# Mutating a nanobody against a diguanylate cyclase domain protein

The target was a diguanylate cyclase domain-containing protein from Gammaproteobacteria, possibly a single domain of it. Its site was a mostly helical surface with an adjoining loop and strand.

Target sequence: AHDSLTGLPNRVTFNELLDQSIKLARRDQSKCAVLFIDLDRFKIINDSLGHAAGDLLLVETSRRLRACLAESDVVARFGGDEFVVILN

Starting nanobody: QVQLVETGGGLVQAGGSLRLSCAASGNIFSIILMGWFRQAPGKQRELVAAILIGGITSYADSVKGRFTISRDNTKGSVYLQMNSLKPEDTAVYYCAAVSITGITDFDDYWGRGTQVTVSS

Here is the predicted structure of the unmutated complex.
């Protein structure tokens, strides 16, 4: 299942992908990392500009996060301004 | 800091057109969204139209098909073409911009506004 606004994996899909990353890391004797990301001042900006503008900012943020990561890495949105990343 | 200056407001008869301009100056390289908001007396400020740096736009339902937002990458400007104006469009129109530093730090900036008055 995916987040409808950004197209990123949701919490459920993220948990499945994390389980797979941990299993592969154990098999390959390697490591993975999880990063939790909150957007600074998003609530204030969303209150000031409204939800439609806030949604555009979330879409652009998701694009920028994905662009910073390798194909094997995962970015997900849990809701609101919360994003989570798996670095493999 | 970013400074925003609106021009193009004025008095126009219903059915007419106006073009609003907004010029950004200062540290404009971090701007990811620009837009137009309006506030009529006794009402809350509302989004009219917004445009992301990549060109994706959003419009209020009340202006779809009549208003067009655009931007000029070479000038750092955003424009609002307002056609088929109605008395209900009468408001102070504000330019706004959102900047991002890094991936997570948003700031917003607002112009002083320009009056648009549509007579019937």
């Amino acid at each position: 299942a995916h987040d409808s606004l950004t197209g990123l994996p949701n919490r459920v899909t993220f948990n499945e992908l994390l389980d797979q990353s941990i299993k592969l890391a154990r098999r390959d004797q390697s490591k993975c990392a999880v990063l939790f990301i909150d957007l600074d001042r998003f609530k204030i900006i969303n209150d000031s500009l409204g939800h439609a503008a806030g949604d555009l900012l979330l879409v652009e943020t998701s694009r920028r996060l994905r662009a910073c990561l390798a194909e094997s890495d995962v970015v997900a949105r849990f809701g609101g301004d919360e994003f989570v990343v798996i670095l493999n | 800091q970013v400074q925003l200056v609106e021009t193009g407001g004025g008095l126009v008869q219903a059915g007419g057109s106006l073009r609003l301009s907004c010029a950004a100056s200062g540290n404009i390289f971090s701007i990811i969204l620009m837009g137009w908001f309006r506030q009529a007396p006794g009402k809350q400020r509302e989004l009219v139209a917004a445009i992301l740096i990549g060109g994706i736009t959003s419009y209020a339902d009340s202006v779809k098909g009549r208003f067009t937002i655009s931007r000029d990458n070479t000038k750092g400007s955003v424009y609002l073409q307002m056609n088929s104006l109605k008395p209900e469009d009468t408001a102070v129109y504000y330019c706004a911009a959102v900047s991002i530093t890094g991936i997570t730090d948003f700031d917003d900036y607002w112009g002083r506004g320009t009056q648009v008055t549509v007579s019937s």

The site mixed hydrophobic residues (Leu39, Phe42, Ile45, Leu49, Leu56, Leu57, Leu65) with charged ones (Asp40, Arg41, Glu60, Arg63, Arg64). Numbering is sequential along each chain rather than by an antibody scheme. All structures came from models, and their effects on binding were computed, not measured. Each step mutated the working design, the best so far, and was compared with it.

## Step 1: p.Leu33Ala and p.Val98Leu

This pair was predicted to impair binding severely. The binder's Leu33 (CDR1) had touched target Leu56 and Leu57, and its Val98 (CDR3) Leu49 and Leu57. The variant could not be placed reliably, so a cavity at 33 or crowding at 98 remained conjecture.

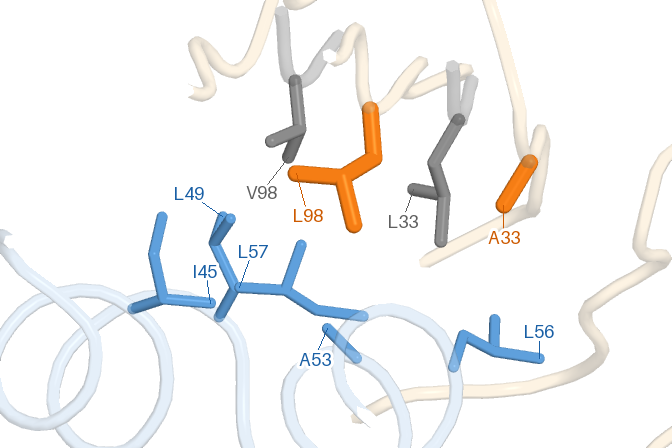
Binder p.Leu33Ala and p.Val98Leu near target Leu49, Leu56 and Leu57, with old side chains gray, new ones orange and target residues blue. In every panel, a dashed line is a polar contact in that particular model; the text counts only contacts that most of the models share.

## Step 2: p.Ile32Val and p.Phe106Ile

The variant ranked lower. In CDR1, the shorter Val32 kept target Glu60 but lost Leu57. In CDR3, Ile106 reached Leu57 but gave up Phe42. Either lost hydrophobic contact could have contributed.

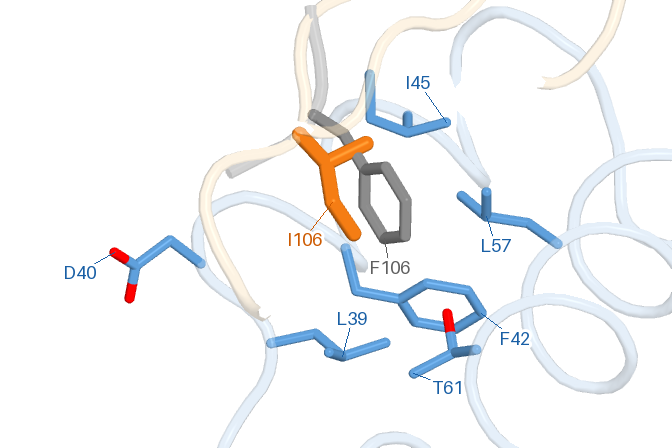
p.Phe106Ile near target Leu39, Phe42, Ile45 and Leu57.

## Step 3: p.Leu52Val and p.Ile103Trp

Together these were predicted to be neutral. Val52 (CDR2) retained target Leu56 and Glu60, while Trp103 (CDR3) spread from Leu65 to Arg64 and Cys68. The extra contact brought no net gain, and the starting design stayed.

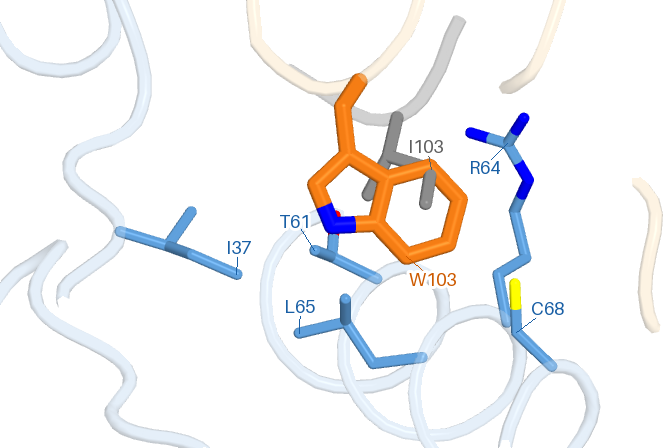
p.Ile103Trp near target Arg64, Leu65 and Cys68.

## Step 4: p.Val98Ser and p.Thr104Lys

The modelled interaction got much weaker, with no trustworthy binding mode. Serine plausibly suited target Leu49 and Leu57 poorly. Lysine might also have disturbed CDR3 where Thr104 had touched target Leu39 and made a backbone hydrogen bond with Asp40.

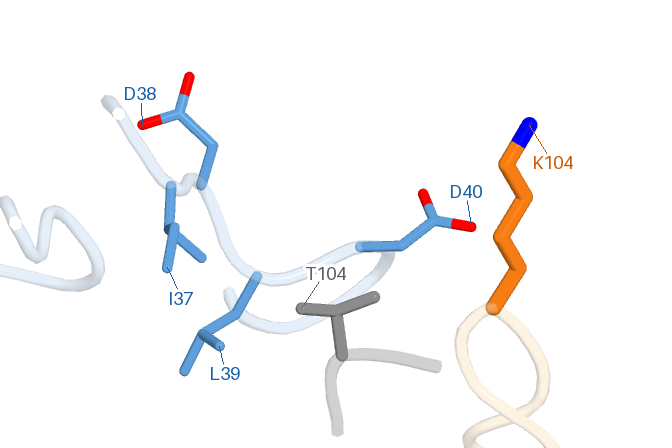
p.Thr104Lys, overlaid on the earlier pose, near target Leu39 and Asp40.

## Step 5: p.Gly54Thr and p.Ile103Leu

These mutations were predicted to improve binding. Gly54 (CDR2) had lacked a stable partner, whereas Thr54 rested against target Arg63. Leu103 added Arg64 and Cys68 to isoleucine's Leu65 contact. Arginine's aliphatic stem can support such packing, though neither mutation could be credited alone. Both entered the working design.

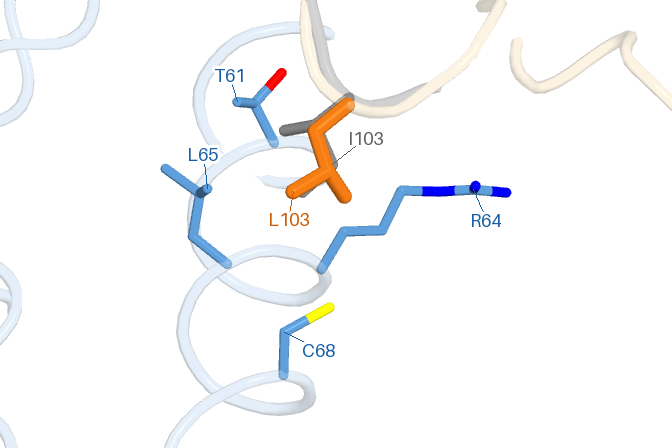
p.Ile103Leu near target Arg64, Leu65 and Cys68.

## Step 6: p.Leu103Asp and p.Phe106Thr

This variant ranked far lower and yielded no dependable pose. Leu103 had lain against target Arg64, Leu65 and Cys68, and Phe106 against Leu39, Phe42, Ile45 and Leu57. Small polar replacements probably covered these surfaces poorly.

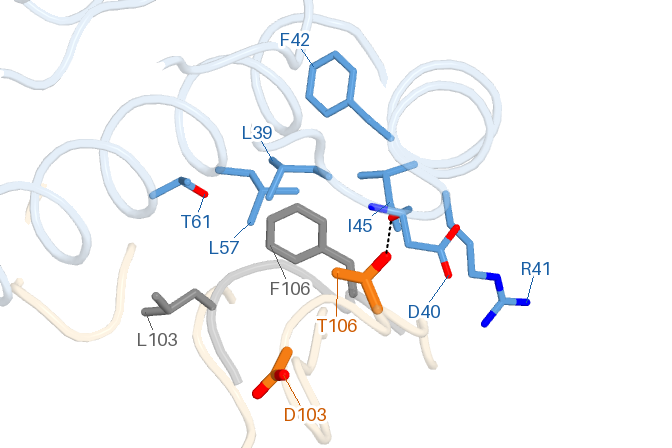
p.Leu103Asp and p.Phe106Thr with target Leu39, Phe42, Ile45 and Leu57.

## Step 7: p.Val98Ser and p.Phe106Asn

The pair was expected to hurt badly. Both original side chains had touched target Leu57, and the variant's placement was uncertain. Burying polar groups without hydrogen-bond partners is costly, which offered a likely explanation.

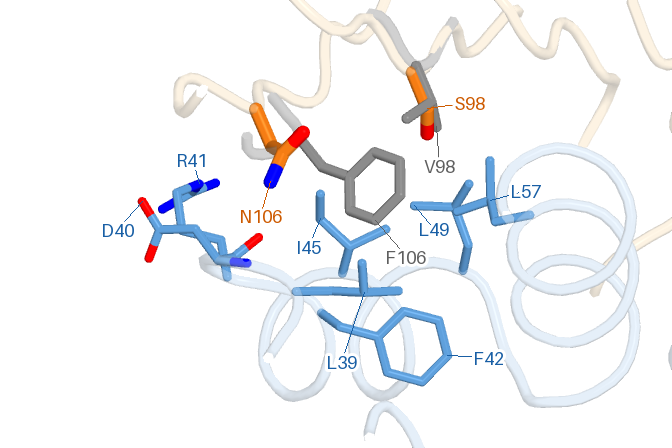
p.Val98Ser and p.Phe106Asn, overlaid on the earlier pose, near target Phe42, Ile45 and Leu57.

## Step 8: p.Ala50Thr and p.Ile53Asn

These CDR2 mutations were predicted to be strongly deleterious. Both positions only grazed the target before and after, 50 near Leu56 and 53 near Glu60. Elsewhere, CDR3 gained contacts, but binder Ile32 and Leu52 lost Glu60, and framework Arg45 lost its hydrogen bond to target Ser48. An indirect shift seemed possible, although local contacts did not explain the large drop.

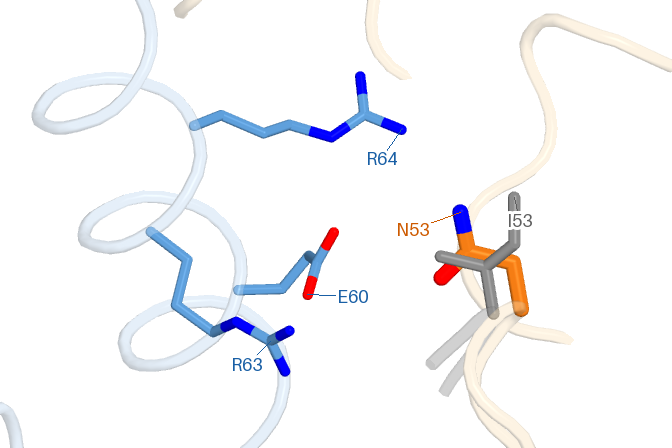
p.Ile53Asn near target Glu60, Arg63 and Arg64.

## Step 9: p.Leu103Asp and p.Phe106Tyr

The modelled interaction got weaker. Asp103 traded leucine's packing for a salt bridge with target Arg64, while Tyr106 kept phenylalanine's contacts and added a hydrogen bond to Thr61. These polar bonds may not have repaid the cost of shedding water. The drop was smaller than in step 6, which also carried Asp103, suggesting that tyrosine suited 106 better than threonine.

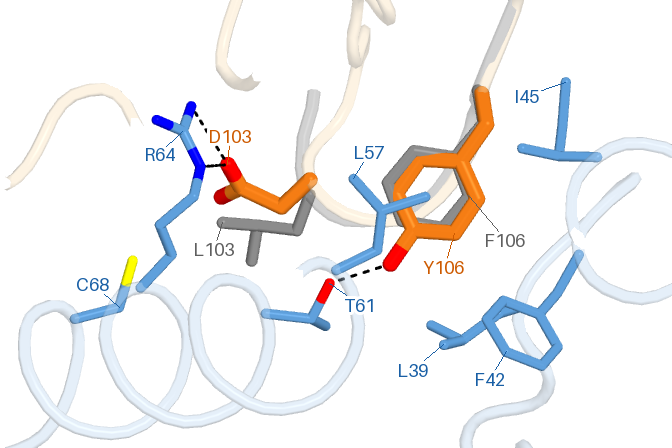
p.Leu103Asp and p.Phe106Tyr near target Phe42, Thr61 and Arg64.

## Step 10: p.Ser58Met and p.Thr104Val

This combination ranked much lower. Met58 (CDR2) added target Ala52 to serine's Leu56 contact. Val104 still touched Leu39 but lost the backbone hydrogen bond with Asp40. Threonine's hydroxyl may have helped shape the loop, though methionine could also have been responsible.

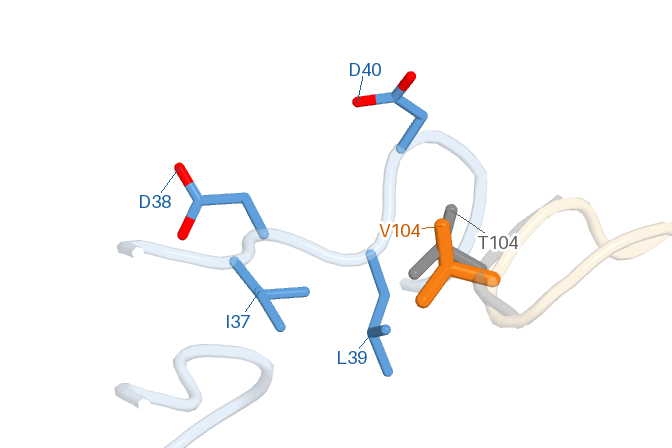
p.Thr104Val near target Leu39 and Asp40.

## Step 11: p.Ala50Val and p.Leu103Lys

The predicted effect was neutral, so neither was kept. Val50 reached target Ala53, where alanine had merely skimmed Leu56. Lys103 held Cys68 but lost Arg64 and Leu65, and binder Thr54 and Ser58 also lost contacts. Gains near Ala53 may have offset these losses.

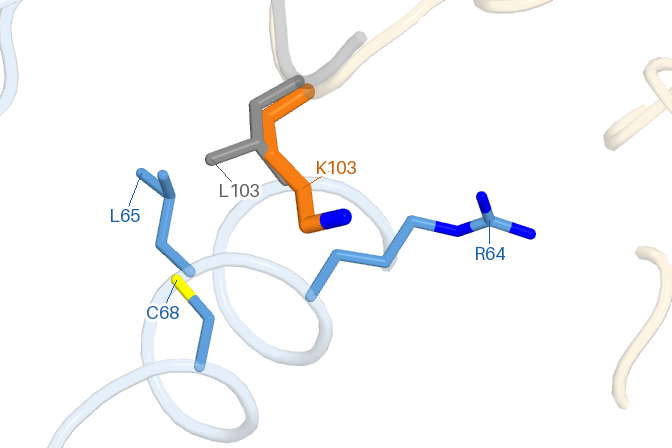
p.Leu103Lys near target Arg64, Leu65 and Cys68.

## Step 12: p.Phe106Leu and p.Asp108Leu

These CDR3 mutations were predicted to be beneficial. Leu106 kept target Leu39, Phe42 and Ile45, losing Leu57 and a backbone hydrogen bond to Arg41. Leu108 gave up aspartate's salt bridge with Arg41 and hydrogen bond to Ser48, but still covered Ile45 and Leu49. Binder Ile32 also gained target Arg64.

Removing a charge from a hydrophobic patch plausibly outweighed the lost polar bonds, though the two effects were not separated. Both mutations joined the working design.

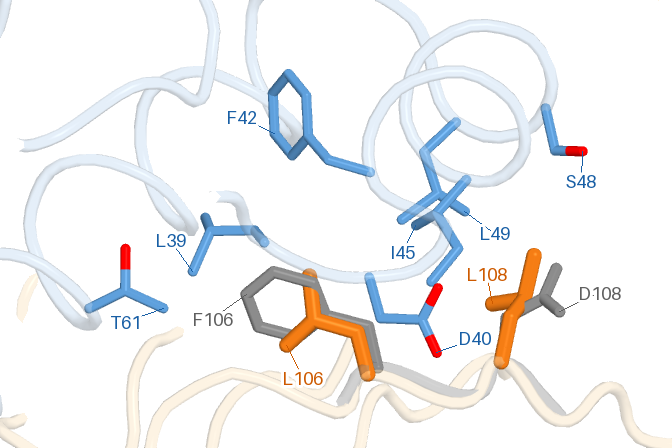
p.Phe106Leu and p.Asp108Leu near target Phe42, Ile45, Ser48 and Leu49.

## Step 13: p.Ile32Leu and p.Thr104Asp

This pair was expected to hurt binding. Leu32 kept target Glu60 and Arg64 but, like valine earlier, lost Leu57. Asp104 preserved threonine's contacts while bringing negative charge near target Asp40, a possible source of repulsion.

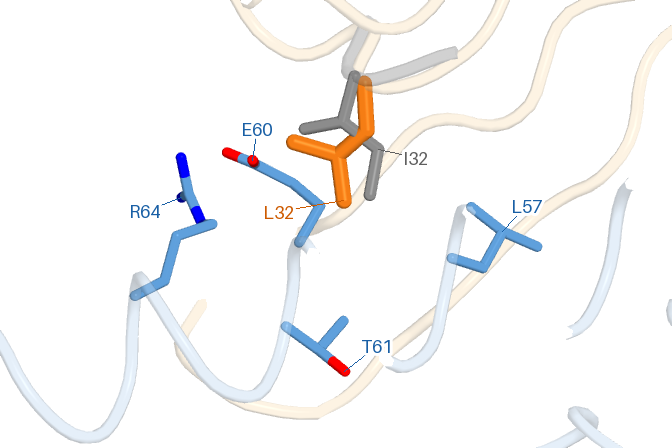
p.Ile32Leu near target Leu57, Glu60 and Arg64.

## Step 14: p.Gly102Glu and p.Asp105Lys

The variant ranked about level, leaving the working design unchanged. In CDR3, Gly102 had brushed target Arg64, and Glu102 found no lasting partner. Lys105 removed a like-charge pairing with Asp40 but scarcely reached it. Both positions were probably too peripheral to matter much.

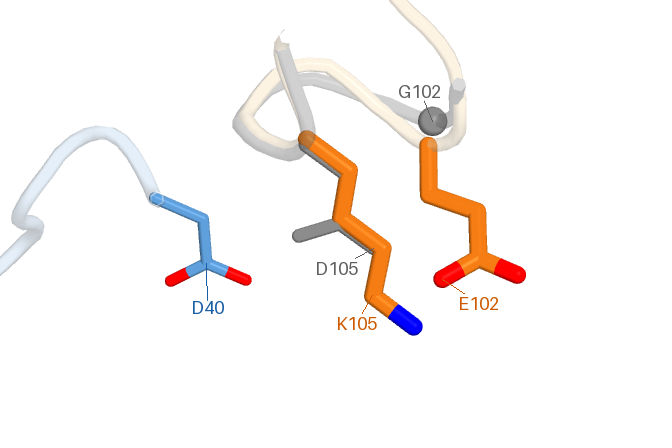
p.Gly102Glu and p.Asp105Lys with target Asp40.

## Step 15: p.Val98Leu and p.Leu106Tyr

The modelled interaction became far weaker. Leu98 extended from target Leu57 to Ile45 and Leu49. Tyr106 gained Leu57 and a hydrogen bond to Thr61 but left Leu39 and Phe42. Binder Ile32 and Leu103 also lost contacts, suggesting that the larger side chains crowded one another.

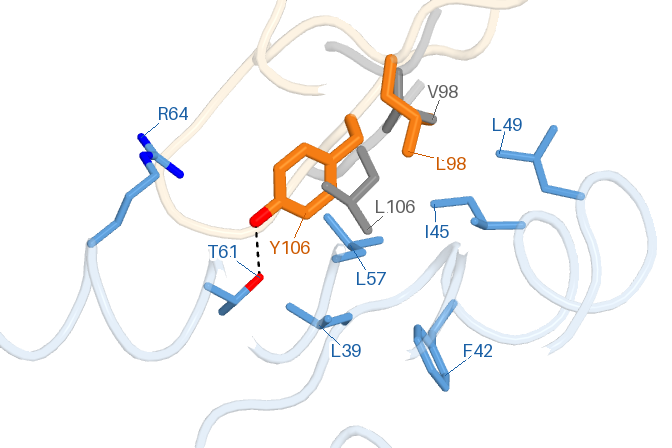
p.Val98Leu and p.Leu106Tyr near target Phe42, Ile45, Leu57 and Thr61.

## Step 16: p.Ala50Leu and p.Ile56Met

These CDR2 mutations were predicted to leave binding about unchanged and were not kept. Both positions had only skimmed target Leu56. Leu50 now met Ala52, Ala53 and Leu56, and Met56 settled against Leu56, while binder Ser58 lost it. Again, added contact brought no net benefit.

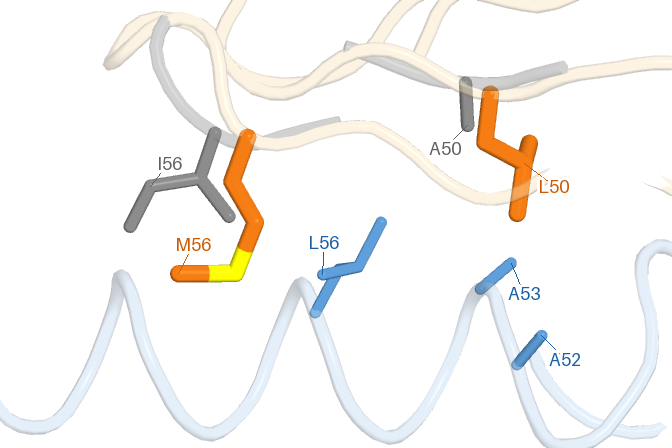
p.Ala50Leu and p.Ile56Met near target Ala52, Ala53 and Leu56.

## The resulting design

The best design came from step 12 and carried p.Gly54Thr, p.Ile103Leu, p.Phe106Leu and p.Asp108Leu. It was predicted to bind far better than the start, with a confidently modelled interface.

Final sequence: QVQLVETGGGLVQAGGSLRLSCAASGNIFSIILMGWFRQAPGKQRELVAAILITGITSYADSVKGRFTISRDNTKGSVYLQMNSLKPEDTAVYYCAAVSITGLTDLDLYWGRGTQVTVSS

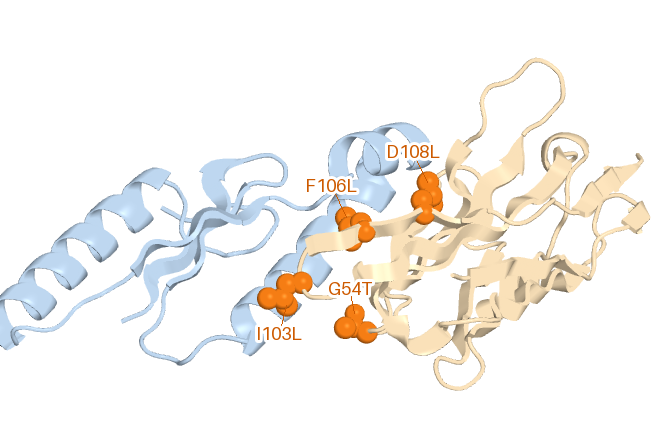
The final complex, with the target pale blue, the binder pale orange and the mutated side chains as orange spheres.

## What this target wants from a binder

The predictions favored aliphatic side chains over the target's hydrophobic core: binder Leu106 on Leu39, Phe42 and Ile45, and Leu108 on Ile45 and Leu49. Framework Phe37 and Trp110 also covered Leu49. Binder Ile32, Leu33 and Val98 converged on target Leu57, while Leu33, Leu52 and Ser58 met Leu56.

At the edges, the favored design placed Thr54 against target Arg63 and Leu103 against Cys68, although 103 appeared to tolerate tryptophan or lysine. Its polar anchors were Thr104's backbone hydrogen bond with target Asp40 and Asp107's salt bridge with Arg41.

The predictions argued against polar residues at 106, aspartate at 103, and the replacements tried at 32, 33, 53, 58, 98 and 104. Because mutations came in pairs, these warnings remained provisional. Overall, well-fitted hydrophobic packing appeared more valuable than extra bulk or new polar bonds.